Interviewer: The target is a DUF4170 domain-containing protein from Alphaproteobacteria: MSARYWVVGGIYTDTSFTKVADGVKETRLGPFDDYDQAKAVWRAKAMETVDDAHARFSIEKESHDEFWVIGGVYTDTNFHKLANGGEEIRTGPFKSYEAAQNEWKSRSMAAIDDAYARFRIEKL

The starting design is a 70-residue minibinder: SYNLSPKQEKAATGLVSIVRQEMQMAKRHGAPPPSDEEIMALVNEIREIYGLSDKEVDLLIAVFLERIPQ

Predicted complex (target, then binder):
Amino acid sequence: MSARYWVVGGIYTDTSFTKVADGVKETRLGPFDDYDQAKAVWRAKAMETVDDAHARFSIEKESHDEFWVIGGVYTDTNFHKLANGGEEIRTGPFKSYEAAQNEWKSRSMAAIDDAYARFRIEKL
Amino acid sequence: SYNLSPKQEKAATGLVSIVRQEMQMAKRHGAPPPSDEEIMALVNEIREIYGLSDKEVDLLIAVFLERIPQ
Repeated sequence: MSARYWVVGGIYTDTSFTKVADGVKETRLGPFDDYDQAKAVWRAKAMETVDDAHARFSIEKESHDEFWVIGGVYTDTNFHKLANGGEEIRTGPFKSYEAAQNEWKSRSMAAIDDAYARFRIEKL
Repeated sequence: SYNLSPKQEKAATGLVSIVRQEMQMAKRHGAPPPSDEEIMALVNEIREIYGLSDKEVDLLIAVFLERIPQ
């Protein structure tokens, strides 16, 4: 499964739309494989509640984002070919950018004195 | 700039709110903004909900264009 979409919302205590009103459950409709399907459902809910300033719905994308730290030691500062002739080092997957960033920092600091070492974060 | 009845104000507020929300969601998800056809479909739904006359629909569109400047 790649990406899934949900229509999420309900009736909130105020117009910050952060806390659902007492005795009201958050509405979660889905999943939808297509943004346009979710949008059609969202529009129907928005129109049903157009008169209620405390009603709000949004589309949430449920993604299985994978973040990877990729790199190694290259032959030159164009960073195209690895010095050992092998494949780039790939570390992951990480479920958040922050987790990948911590790994990227660790690898970059470990190689700080090597001008041919380079790492990047890729979101797949 | 327009003198709106309470019914007409509710219709305008609802339309503007929904279009702004859709524009924000489209931006967030990398989708195109609502087309003119989609906006007119919303106008027609609002017309049915609030029982607007043709003249009131013309007024609604004019108010919408004033409140959603780009």

Where do they meet?

Designer: Every structure and outcome here is predicted, and none rests on measurement. The binder's first helix crosses target W42, A46, M47 and V50 and reaches a strand carrying R56, S58 and I59, with target Y35 near the helix's end. Its second helix meets target K39, R43, M47 and D51.

Interviewer: Take M25V+H29W. Binder M25 rests on target W42, S58 and I59, while binder H29 touches target Y35 and I59 and hydrogen-bonds to the I59 backbone. Is this design a poorer binder than the start?

Designer: Yes, it is predicted to be far poorer, with no reliable placement on the target. Valine may be too short and tryptophan too bulky, but their effects can't be separated.

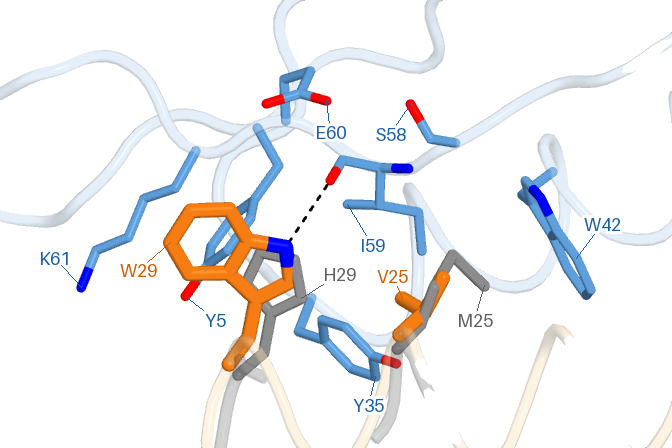
M25V+H29W near target Y35, W42, S58 and I59, with old side chains gray, new ones orange and target residues blue. The close-ups each come from a single predicted structure, whose polar contacts are dashed; the description keeps to bonds found in a majority of the models.

Interviewer: I18G changes a first-helix residue nestled against target W42, A46, M47 and V50. Does it bind more tightly?

Designer: No, far less tightly in the prediction, and no convincing complex emerges. Glycine probably leaves that hydrophobic patch uncovered and may also loosen the helix.

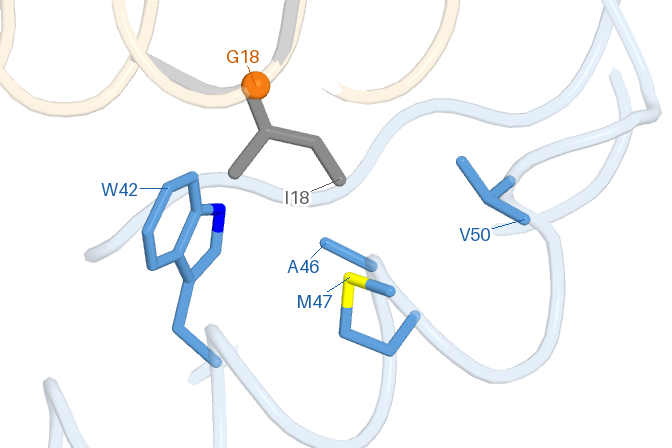
I18G beside target W42, A46, M47 and V50.

Interviewer: Binder Q21 hydrogen-bonds to target R56, binder E22 forms a salt bridge with target K39, and both touch target W42. Would Q21W+E22V mature affinity?

Designer: No, predicted affinity erodes sharply, and the binding mode becomes uncertain. Lost polar contacts or tryptophan's bulk could be responsible.

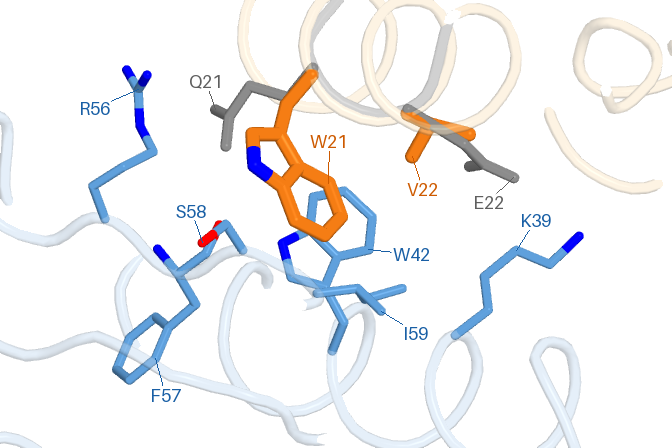
Q21W+E22V laid onto the earlier design's pose, near target K39, W42 and R56.

Interviewer: In K10R+E45M, the binder's old K10 grazes target D51, while its E45 pairs with target R43 and lies against M47. Is this a poorer binder?

Designer: No, it is predicted to be better, and it becomes the current lead. Binder R10 forms a salt bridge with target D51, and binder M45 lies on target M47. Target R43 now pairs with binder E22 and E38. Arginine's reach, methionine's hydrophobicity or the rearranged charges could each contribute.

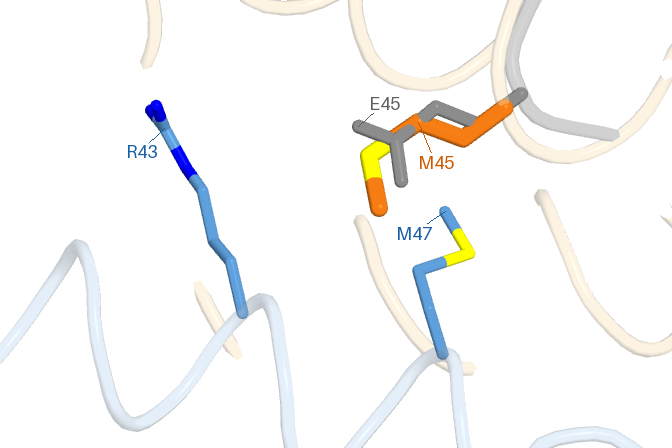
E45M beside target R43 and M47.

Interviewer: E38Q alters the second-helix glutamate that bridges target K39 and R43. Does it bind more tightly than the current lead?

Designer: No, the expected binding is much weaker, with no dependable pose. Glutamine is similar in size but neutral, which suggests that negative charge matters beside these basic residues.

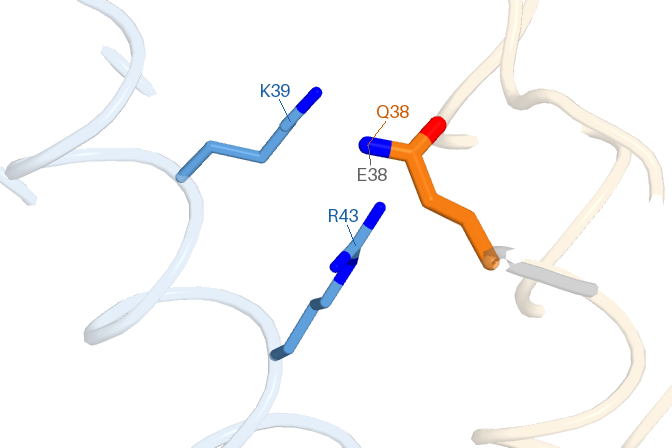
E38Q laid onto the earlier design's pose, beside target K39 and R43.

Interviewer: A31L+E38S replaces that same glutamate and a loop alanine resting on target Y35. Would that count as affinity maturation?

Designer: No, computed affinity falls steeply, and the binder's placement is unclear. Losing the charge again is a plausible cause, though leucine might also crowd target Y35.

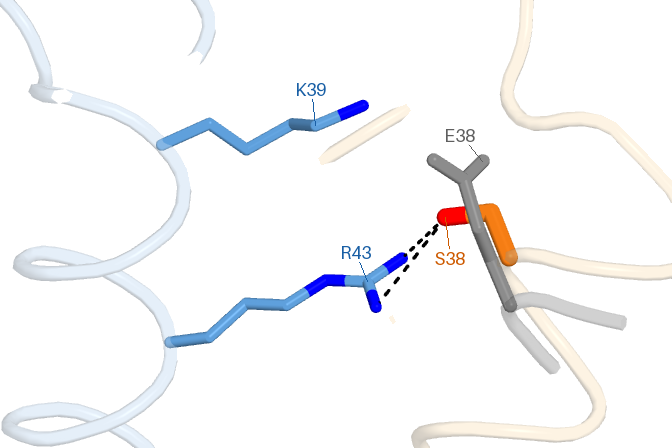
E38S beside target K39 and R43.

Interviewer: H29F replaces the histidine that touches target Y35 and bonds to the I59 backbone. Is it a poorer binder?

Designer: Yes, far poorer by prediction. Phenylalanine still touches target Y35 and I59 and adds Y5 and K61, while binder R28 gains a salt bridge to target E60. But the backbone hydrogen bond disappears, and the extra contacts apparently can't replace it.

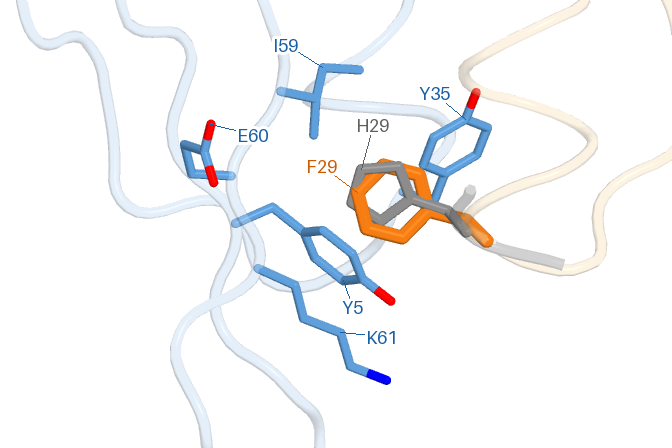
H29F among target Y5, Y35, I59, E60 and K61.

Interviewer: I18F puts a ring where isoleucine meets target W42, A46, M47 and V50. Does it bind more tightly?

Designer: No, modelled binding is far weaker, without a trustworthy pose. Since glycine also fares badly, the patch seems to need a particular size and shape as well as hydrophobicity.

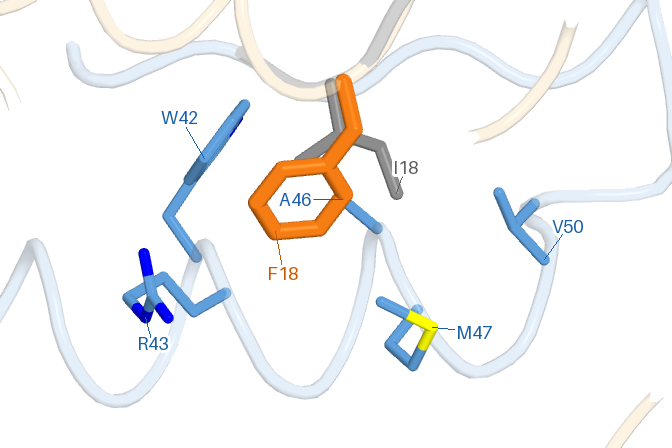
I18F beside target W42, A46, M47 and V50.

Interviewer: Binder E22 lies against target K39 and W42 and has salt bridges to K39 and R43. Would E22A mature affinity?

Designer: No, it greatly erodes predicted affinity. Alanine keeps only the W42 contact, and binder E38 also loses hold of target R43. Charge and bulk go together here, so either loss could matter.

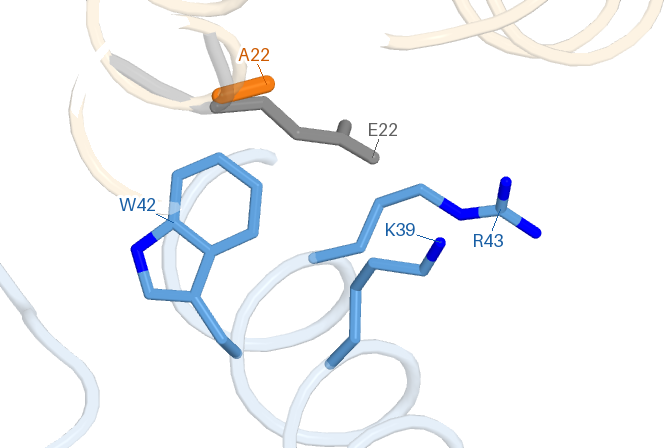
E22A beside target K39, W42 and R43.

Interviewer: Q21E changes the glutamine that touches target W42 and hydrogen-bonds to R56. Is this design a poorer binder?

Designer: Yes, it is expected to be much poorer. Glutamate keeps the W42 contact and forms a salt bridge with target R56, but no longer packs against it. Stripping water from a charged group may cost more than the pairing returns.

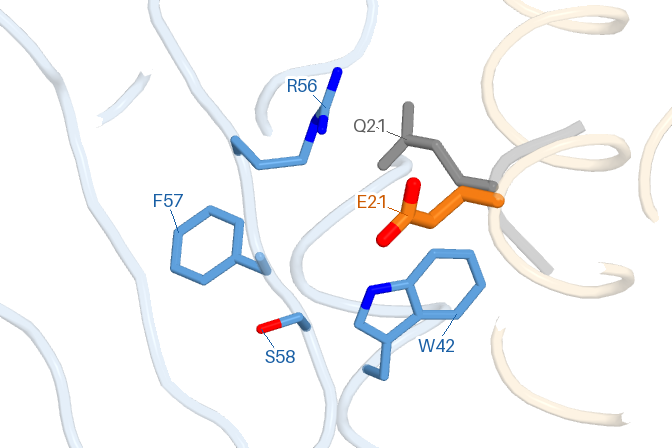
Q21E near target W42 and R56.

Interviewer: E22L+A31V replaces the glutamate paired with target K39 and R43, and the alanine on target Y35. Is binding tighter?

Designer: No, it is predicted to be far looser. Leucine touches target K39 and W42 without salt bridges, valine stays on Y35, and the binder shifts position. Either side chain may fit poorly in the original arrangement.

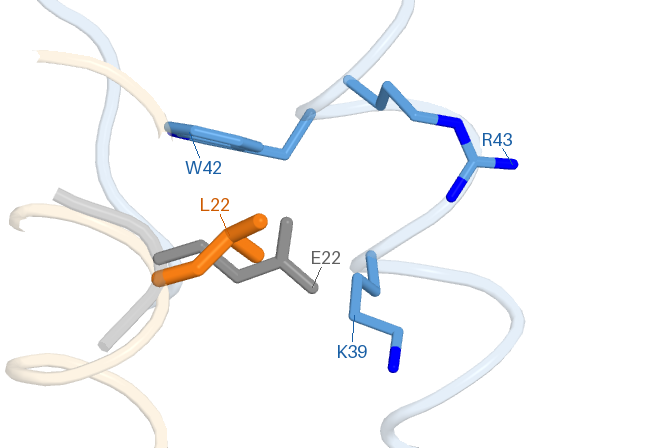
E22L beside target K39, W42 and R43.

Interviewer: Binder R28, late in the first helix, only brushes target I59. Would R28V be an affinity-maturing mutation?

Designer: Yes, predicted affinity improves, and R28V joins the current lead. Valine makes no persistent contact with the target, so the contacts don't explain the gain.

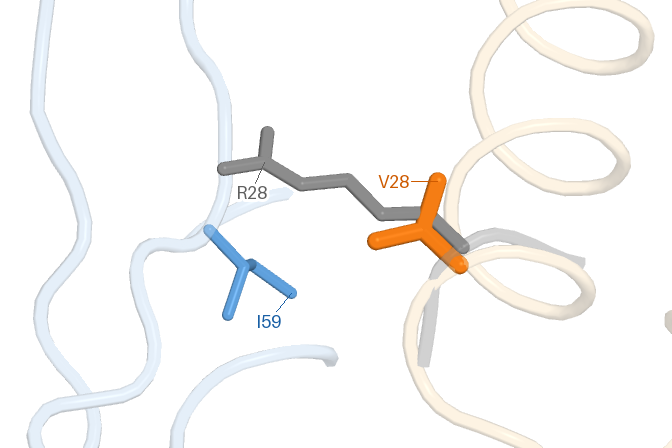
R28V near target I59.

Interviewer: Binder S17 hardly reaches target R56, and binder I46 sits on target M47. Is S17D+I46H a poorer binder than the current lead?

Designer: Yes, far poorer as modelled. Aspartate gains a salt bridge to R56 and histidine stays on M47, but binder I18 loses target V50. Histidine may be too polar for this patch, or an acid near R56 may be costly, as Q21E suggests.

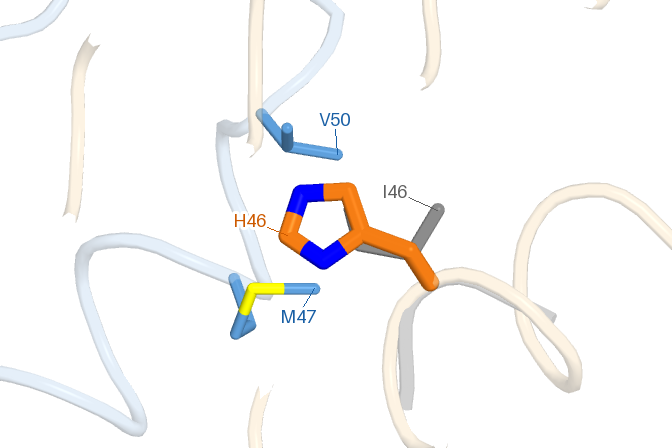
I46H beside target M47 and V50.

Interviewer: M25N+L42Y changes the methionine on target W42, S58 and I59, and a second-helix leucine on target R43 and M47. Does it bind more tightly?

Designer: No, computed binding is much weaker, and no clear docking arrangement remains. Asparagine may cover target W42 poorly, or tyrosine may crowd the interface.

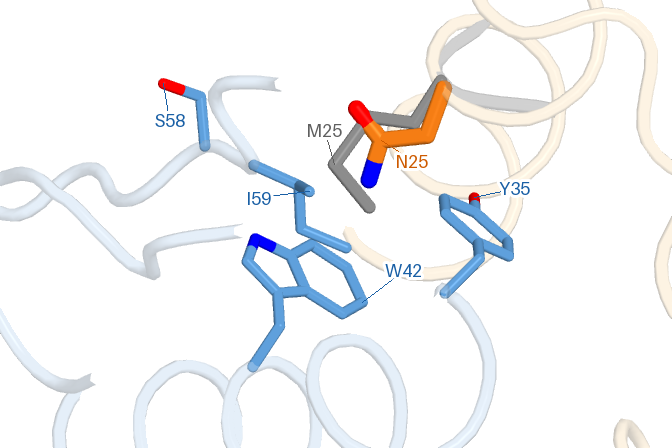
M25N laid onto the earlier design's pose, near target W42, S58 and I59.

Interviewer: Binder E22 pairs with target K39 and R43, and binder I49 covers target M47 and V50. Would E22I+I49V mature affinity?

Designer: No, predicted affinity stays about flat, so neither mutation is kept. Binder I22 touches target W42, binder V49 only skims its neighbours, and binder M45 gains contact with target R43. The salt bridges from position 22 therefore seem dispensable in this combination. Perhaps isoleucine's packing compensates where alanine's cannot.

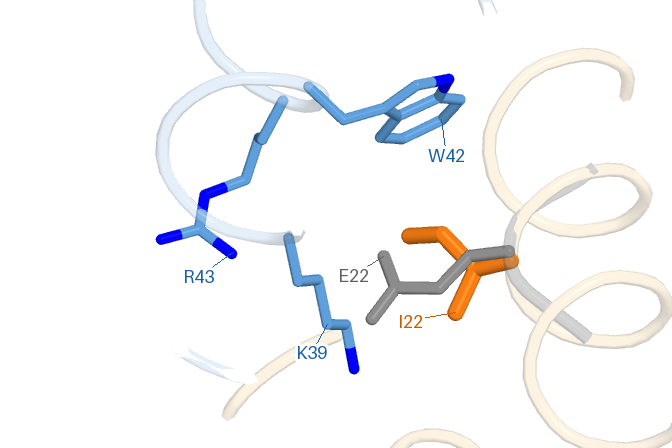
E22I beside target K39, W42 and R43.

Interviewer: M25L+L42A replaces the methionine against target W42, S58 and I59 and the leucine against target R43 and M47. Is it a poorer binder?

Designer: No, the prediction is for a better binder, and both mutations enter the current lead. Binder L25 keeps methionine's partners, while A42 scarcely reaches the target and E38 loses its salt bridge to target R43. Leucine may fill the same space with less flexibility, or alanine may relieve crowding, but neither is seen alone.

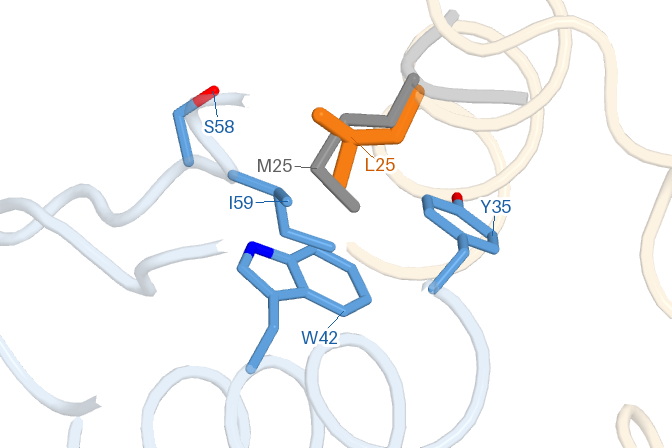
M25L among target Y35, W42, S58 and I59.

Interviewer: Binder S17 grazes target R56, and binder M45 now lies across target R43 and M47. Does S17W+M45S bind more tightly than the current lead?

Designer: No, it is predicted to bind less tightly. Tryptophan finds no lasting partner, serine keeps only M47, and binder Q21 stops packing against target R56. Serine's short reach or tryptophan's disturbance of its neighbour could explain it.

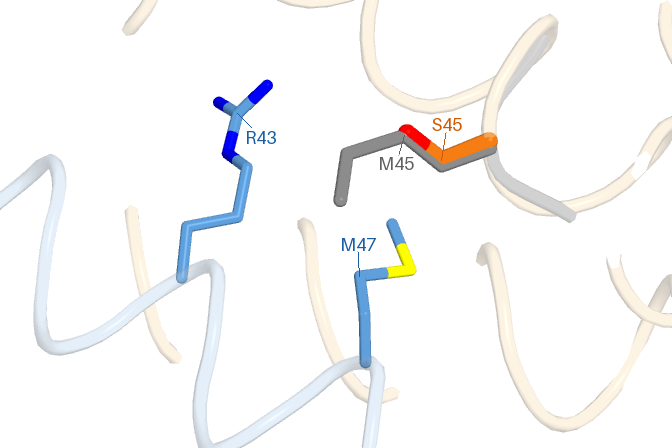
M45S beside target R43 and M47.

Interviewer: S17W+M45I changes the same serine near target R56 and methionine on target R43 and M47. Would it mature affinity?

Designer: No, expected affinity drops a long way. Binder W17 touches target F17, and isoleucine keeps M47 but misses R43. Methionine's length may be useful, although both of these designs carry S17W, which could also be at fault.

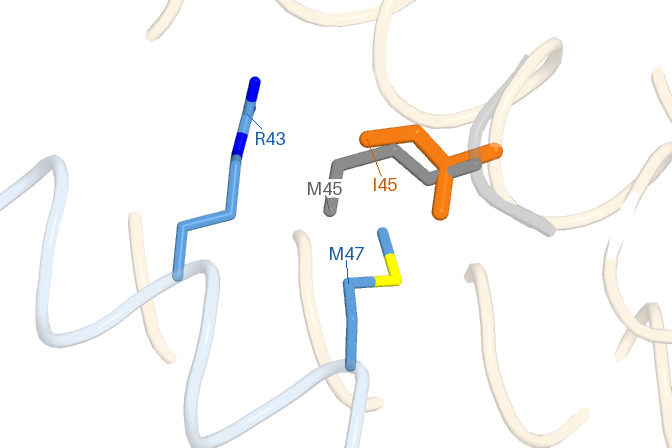
M45I beside target R43 and M47.

Interviewer: Which design comes out best overall?

Designer: The one carrying K10R+M25L+R28V+L42A+E45M. It is predicted to bind far better than the start, with a confidently modelled interface. Its sequence is: SYNLSPKQERAATGLVSIVRQEMQLAKVHGAPPPSDEEIMAAVNMIREIYGLSDKEVDLLIAVFLERIPQ

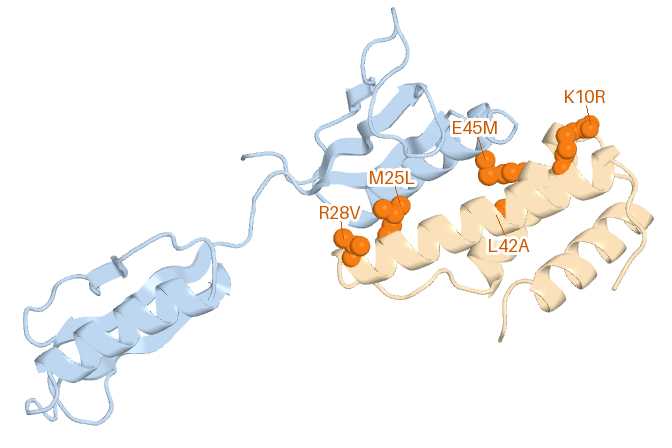
The whole final complex, with the target pale blue, the binder pale orange and side chains that differ from the start as orange spheres.

Interviewer: So what does this target want from a binder?

Designer: The predictions favor a closely fitted hydrophobic centre with specific polar contacts around it. On the binder's first helix, that means medium-sized I18 and L25 against target W42, neutral Q21 bonding to target R56, and H29 bonding to the target's I59 backbone. The binder's A26 backbone and small A31 meet target Y35.

On the second helix, the favored design covers target M47 with hydrophobic M45, I46 and I49, while binder Y50 hydrogen-bonds to target D51. Negative charge is favored at binder position 38, facing target K39. Binder E22 suits target K39 and R43, though isoleucine is tolerated there alongside I49V.

The predictions argue against emptying position 18 or giving it a ring, neutralizing 38, shrinking 22 to alanine, making 21 acidic, or trading the hydrogen bond at 29 for more packing. They favor preserving that fit over simply adding bulk or salt bridges.